A tyrosine, flanked by a patch of hydrophobic side chains and a rim of acidic ones, marked the binding site on this dihydrofolate reductase from Bacteriovoracaceae. Its partner was a helical minibinder of 79 residues. All structures and outcomes described here were computed, and none was confirmed by experiment.

Target sequence: MVVAHGPKGEIGLGNKLLWHIPEDLKNFKKLTVGKMIVMGRKTYESIGRPLPDRANVVITRDTTFKPDGVIVIHDPMMAFDLALEAESDLEVDDFEMVVIGGGEIFNFFLPYTQKIYLSEVPYEGPADAFFPPVDYKEWEVLKKEEFKDFTFKILDRI

Starting binder: NSVEEKRKEKLKFIQELFKEELKELGKEMKELKRKGASKKERRKFRRKGVRFLLRQFKGIKNLTFKQIKEAFKVAMKLV

That tyrosine, Y112, lay near M77, F80 and L84 of the target, a surface covered by binder residues V50, L54, K58 and F65. Arginines on the binder's second helix faced the acidic rim, while its first helix met the target's C-terminal end. Each candidate was compared with the baseline, the best design up to that point.

The L54F+K58I change was predicted to hurt binding. Binder F54 kept the leucine's contacts with target F80 and Y112 and added M77, while I58 added Y112 to the lysine's contact with M77. Elsewhere, however, binder R55 lost its salt bridge to target D75, and F65 left target A83. Extra hydrophobic bulk may have shifted the binder's seating.

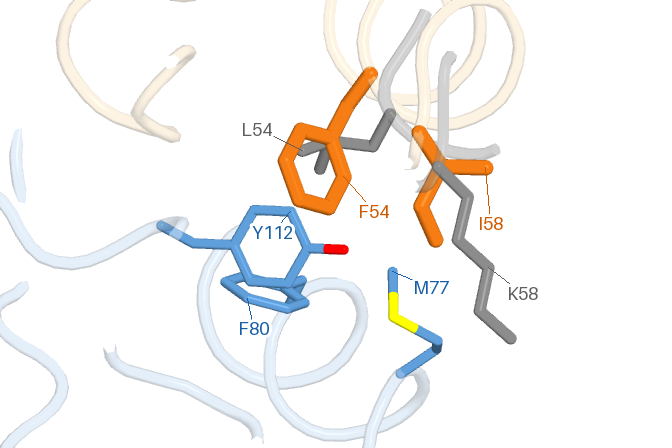
L54F+K58I is shown with target M77, F80 and Y112, with old side chains in gray, new ones in orange and target residues in blue. Here and below, any dashes link polar atoms that lie close in one sampled model; the text counts only contacts that most of the models share.

Applied to the baseline, R46K+R51H strongly disfavored predicted binding. Binder R46 had formed salt bridges with target E87 and D93 and a hydrogen bond to the D93 backbone, and R51 had rested against target D81. The candidate could not be placed reliably. Lysine offers fewer hydrogen-bond donors than arginine, and histidine is shorter and mostly uncharged, so both plausibly suited the acidic rim less well.

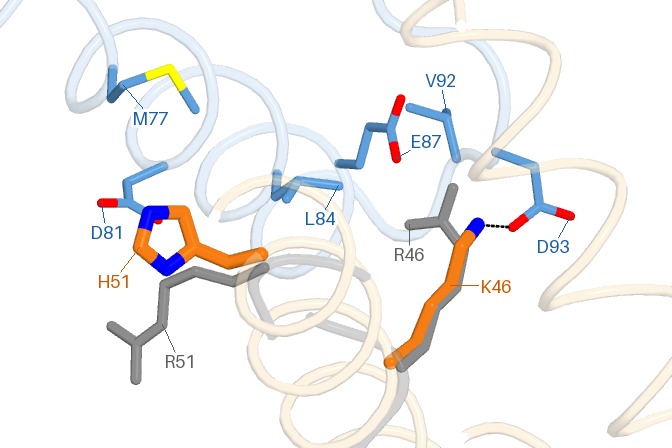
R46K+R51H is shown with target D81, L84, E87 and D93.

Taken as a pair, F18M+T64S appeared to favor binding in the model, and it became the baseline. Binder position 18 made no persistent contact with the target before or after. Loop residue S64 kept the threonine's packing against target Y112 and Q114 and its hydrogen bond to Q114, but gave up T113 and R157. Shedding a methyl group may have eased the loop's fit, although the contacts neither explained the gain nor assigned it to one substitution.

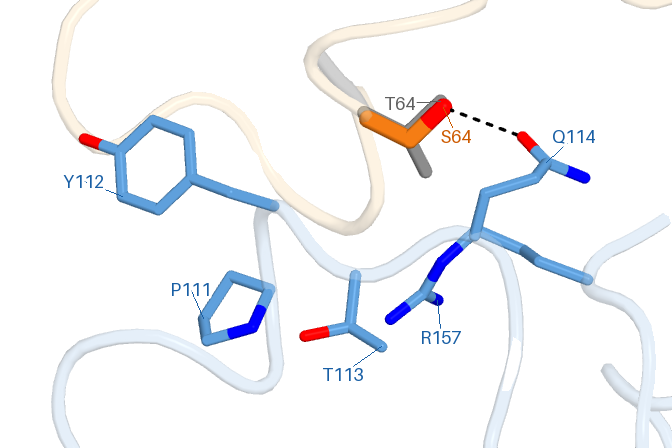
T64S is shown with target Y112, T113, Q114 and R157.

With R55Y+S64T, the binder's modelled hold on the target loosened greatly. Binder R55 had paired with target D75 and D81 and leaned on M77, while S64 had hydrogen-bonded to target Q114. No dependable arrangement of the complex emerged, so the loss of a charge could not be separated from the return of the methyl group.

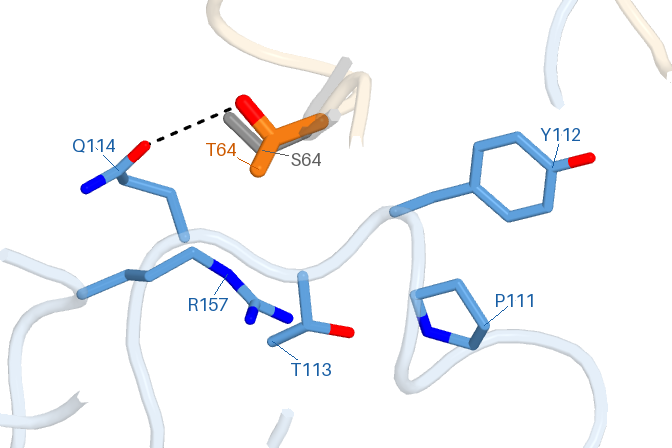
S64T is shown with target Y112, T113, Q114 and R157.

Computed against the baseline, V3E+L25H was strongly negative for binding. Binder V3 had lain against target E140, whereas L25 had no regular partner on the target. The candidate's position was left uncertain. A glutamate beside E140 could have been repelled, though burying a polar histidine might also have disturbed the binder's own fold.

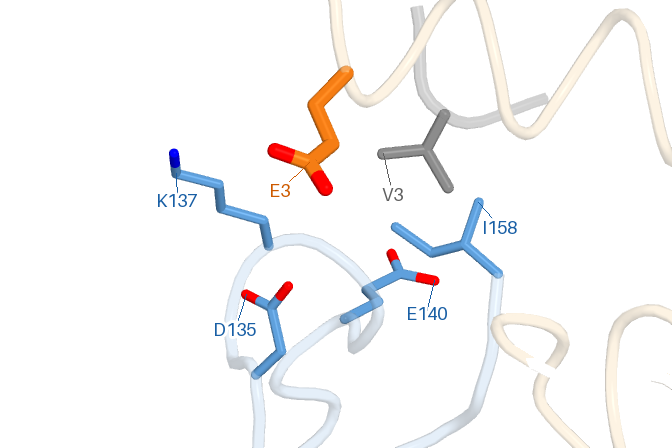
V3E, overlaid on the baseline pose, is shown with target D135, K137, E140 and I158.

G59Y+S64H, placed in the baseline, seemed highly unfavorable to predicted binding. Binder G59 had only grazed target Y112, and S64 had fitted against Y112 and Q114. The model found no convincing placement for the candidate. Both substitutions put rings where the loop had carried small residues, which suggested crowding or a loss of glycine's backbone freedom.

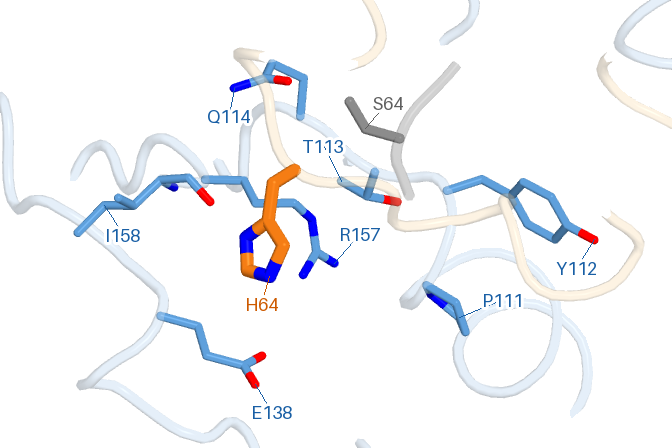
S64H, overlaid on the baseline pose, is shown with target Y112, Q114, E138 and R157.

The K39H+F65L change was predicted to hurt binding severely. Binder K39 had scarcely reached target E91, but F65 had covered target F80, A83 and L84 while its backbone bonded to that of Y112. No trustworthy complex remained to inspect. Loss of the aromatic ring from this central hydrophobic patch seemed the likelier cause, although it was not tested alone.

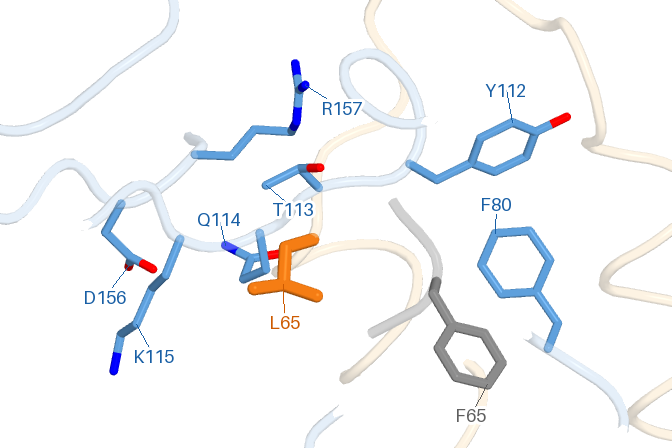
F65L, overlaid on the baseline pose, is shown with target F80, Y112, T113 and Q114.

Applied to the baseline, R46K+R55W disfavored computed binding. Binder K46 retained only the salt bridge to target D93, without the arginine's links to E87 and the D93 backbone. Binder W55 still lay on target M77 but could not replace the salt bridges to D75 and D81. Polar contacts thus thinned at both ends of the acidic rim, which probably accounted for the decline.

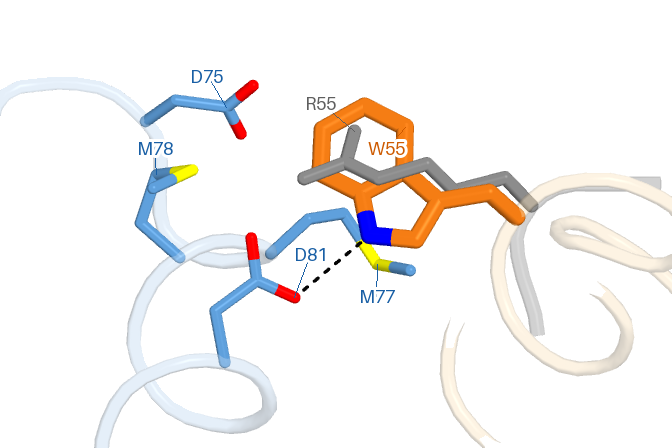
R55W is shown with target D75, M77, M78 and D81.

Taken together, R47L+L54R appeared to disfavor binding in the model. Binder L47 touched target L84 and E85, as the arginine had. Binder R54 kept target F80 but exchanged Y112 for M77, and S64 also lost its packing against Y112. New hydrogen bonds from the binder loop to target P111 and Y112 did not compensate, perhaps because a charge on the hydrophobic patch was costly to desolvate.

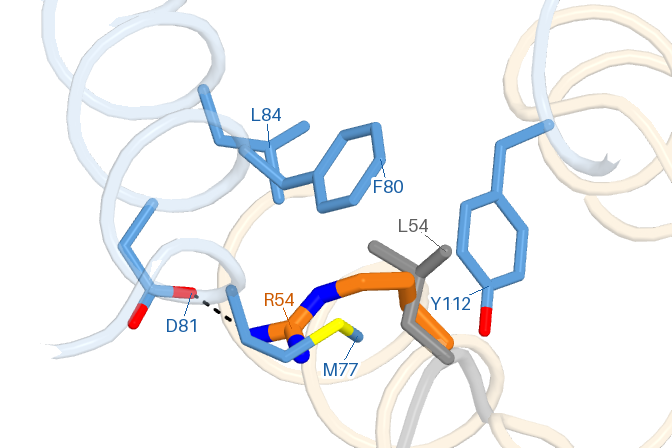
L54R is shown with target M77, F80, D81, L84 and Y112.

With R51N+K69L, the predicted hold on the target loosened sharply. Binder N51 offered target D81 a neutral hydrogen bond in place of the baseline's salt bridge. Binder K69 had paired with target E87 and bonded to the D93 backbone, whereas L69 merely brushed E87. Binder R47 gained a salt bridge to target E85, but the removal of positive charges apparently outweighed it.

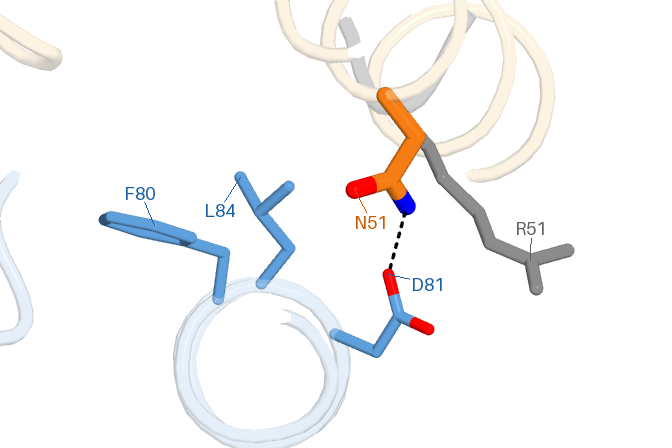
R51N is shown with target F80, D81 and L84.

Computed against the baseline, N62D+S64T came out strongly negative for binding. Binder N62 had hydrogen-bonded to target E138 and R157, near the bond between S64 and target Q114. The candidate settled into no reliable orientation. Aspartate lacks the amide's donor group and would have faced E138 with a like charge, though the threonine may also have contributed.

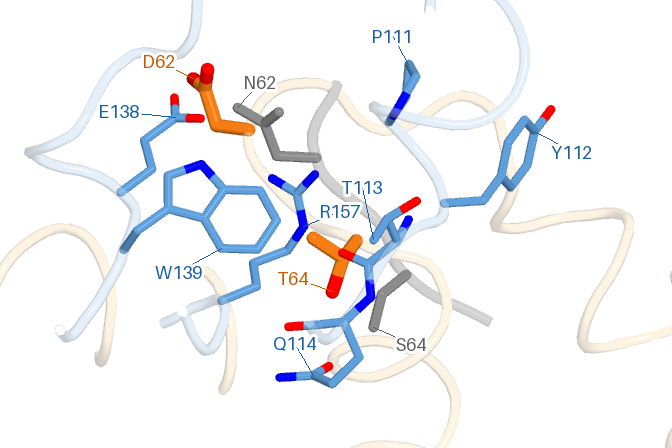
N62D+S64T, overlaid on the baseline pose, is shown with target Y112, Q114, E138 and R157.

Placed in the baseline, R46Y+F65L seemed very unfavorable to modelled binding. Binder Y46 made only glancing contact with target E87, forfeiting the arginine's bonds to E87 and D93. Binder L65 kept target F80 and the backbone bond to Y112, but no longer reached A83 or L84. Charge pairing and hydrophobic coverage shrank together, and either could have driven the result.

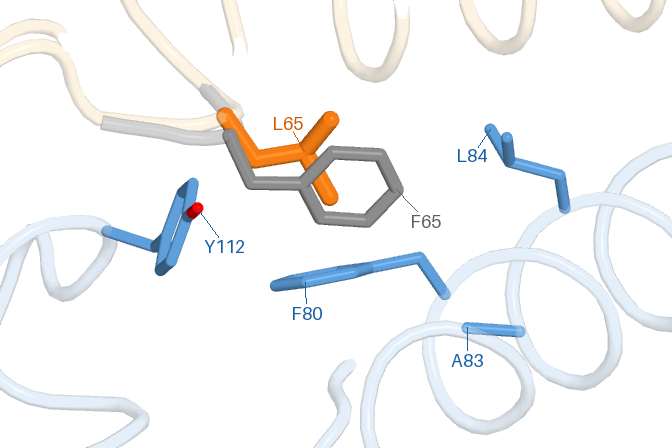
F65L is shown with target F80, A83, L84 and Y112.

The N62R+S64V change was expected to hurt binding greatly. The binder's asparagine had linked target E138 and R157, and its serine had bonded to target Q114; afterward, the complex could not be modelled with confidence. Valine has no hydroxyl to offer Q114, and a long, positive arginine may have fitted poorly beside R157.

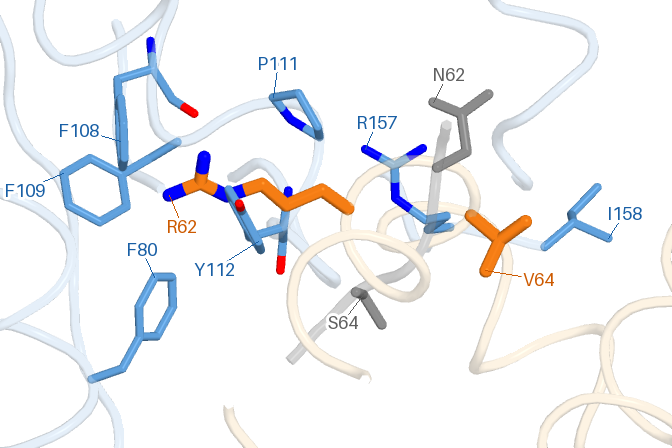
N62R+S64V, overlaid on the baseline pose, is shown with target F80, P111, Y112 and R157.

Applied to the baseline, R46Y+G59D disfavored predicted binding. Binder Y46 only skimmed target L84 and E87, leaving the arginine's salt bridges unmade, and neighboring R43 lost its bonds to target V92 and D93. Binder D59 gave up the glycine's faint contact with target Y112. Although binder K73 reached the D93 backbone, the grip on this acidic loop appeared diminished.

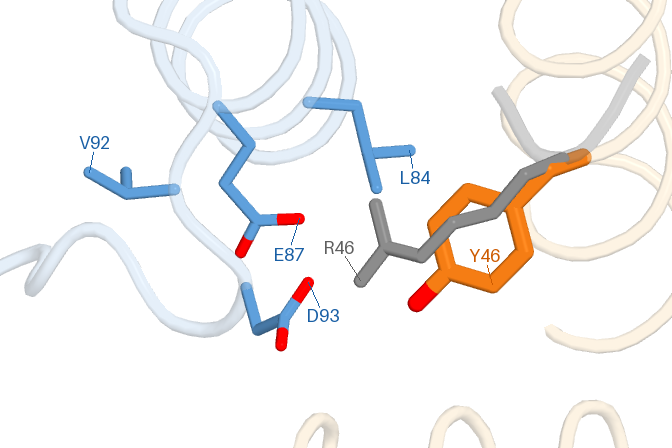
R46Y is shown with target L84, E87, V92 and D93.

Taken as a pair, R55Y+K66E appeared to favor computed binding, and it became the new baseline. Binder Y55 gave up the salt bridges to target D75 and D81, but lay against M77 and D81 and hydrogen-bonded to D81, which tryptophan had not done. Binder E66 rested on target Q114 as the lysine had. Nearby, L54 gained target M77, and G59 gained a backbone hydrogen bond to target Y112. A ring bearing a hydroxyl may have suited this boundary between hydrophobic and acidic surfaces. Yet R55Y had fared badly alongside S64T, so its partner mattered, and neither substitution could take sole credit.

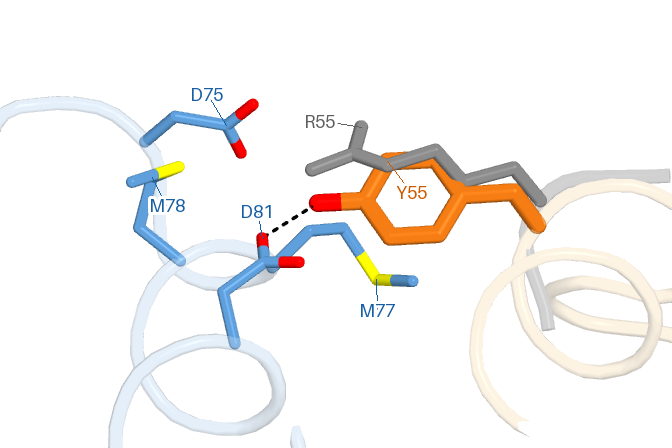
R55Y is shown with target D75, M77, M78 and D81.

With S64T+Q67M, the binder's computed hold loosened greatly. Binder T64 kept the serine's contacts and added target T113. Binder Q67 had lightly touched target Q114, R157 and I158, whereas M67 brushed only Q114. On the first helix, V3 left target E140 and I158, and R7 lost its salt bridge to E140, suggesting that the cost arose away from the substituted positions.

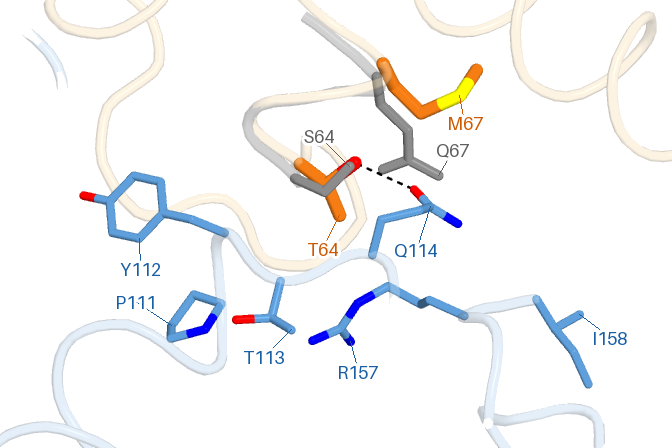
S64T+Q67M is shown with target Y112, T113, Q114, R157 and I158.

Computed against the baseline, K58Q+Q67M was strongly negative for binding. Binder Q58 stayed on target M77, as the lysine had, and M67 again lost the light contacts with target R157 and I158. Binder V3 left I158, and R7 lost its bonds to target E140 and the R157 backbone. The recurrence pointed to Q67M as unsettling the first helix, although no candidate isolated it.

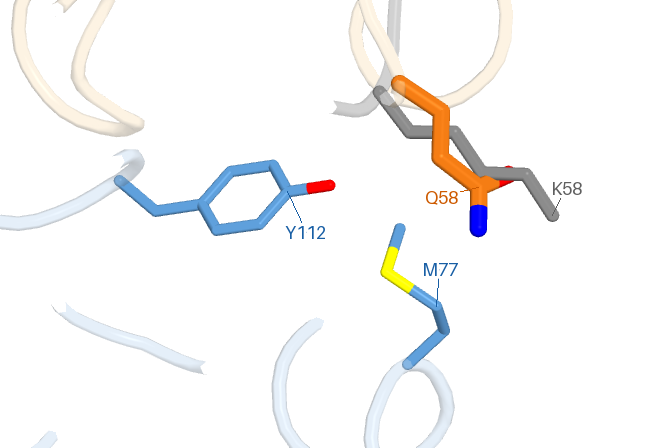
K58Q is shown with target M77 and Y112.

The best design overall carried F18M+R55Y+T64S+K66E. It was predicted to bind far better than the starting binder, and its interface was modelled with confidence.

Final binder: NSVEEKRKEKLKFIQELMKEELKELGKEMKELKRKGASKKERRKFRRKGVRFLLYQFKGIKNLSFEQIKEAFKVAMKLV

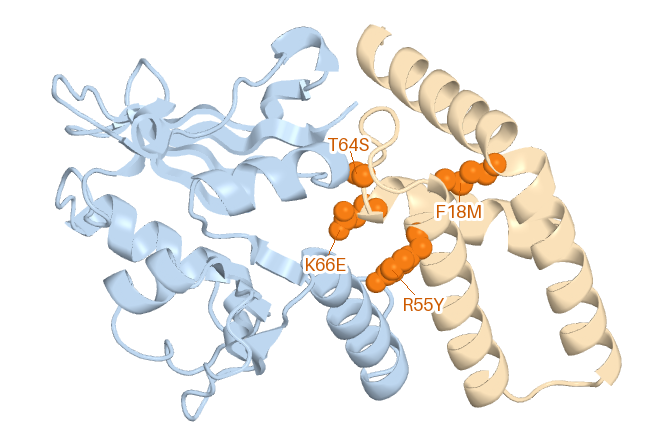
The final complex is shown with the target in pale blue, the binder in pale orange and the side chains that differ from the start as orange spheres.

The predictions favored a binder with a hydrophobic center and a positive flank, with the caution that every substitution was judged in a pair. At the center, leucine at binder position 54 and phenylalanine at 65 covered target M77, F80, L84 and Y112. Along the flank, arginines at 43, 46 and 51 and lysine at 69 met target D81, E87 and D93. Between these regions, tyrosine at 55 served well when accompanied by glutamate at 66. The binder loop did best with glycine at 59, asparagine at 62 and serine at 64, while V3 and R7 held the target's E140 and C-terminal end, possibly helped by binder Q67.

The predictions went against candidates that replaced R46, stripped the charge from 51 and 69, shrank F65, put a ring or a charge at 54, enlarged S64, placed an acid at 3 or 62, or introduced methionine at 67.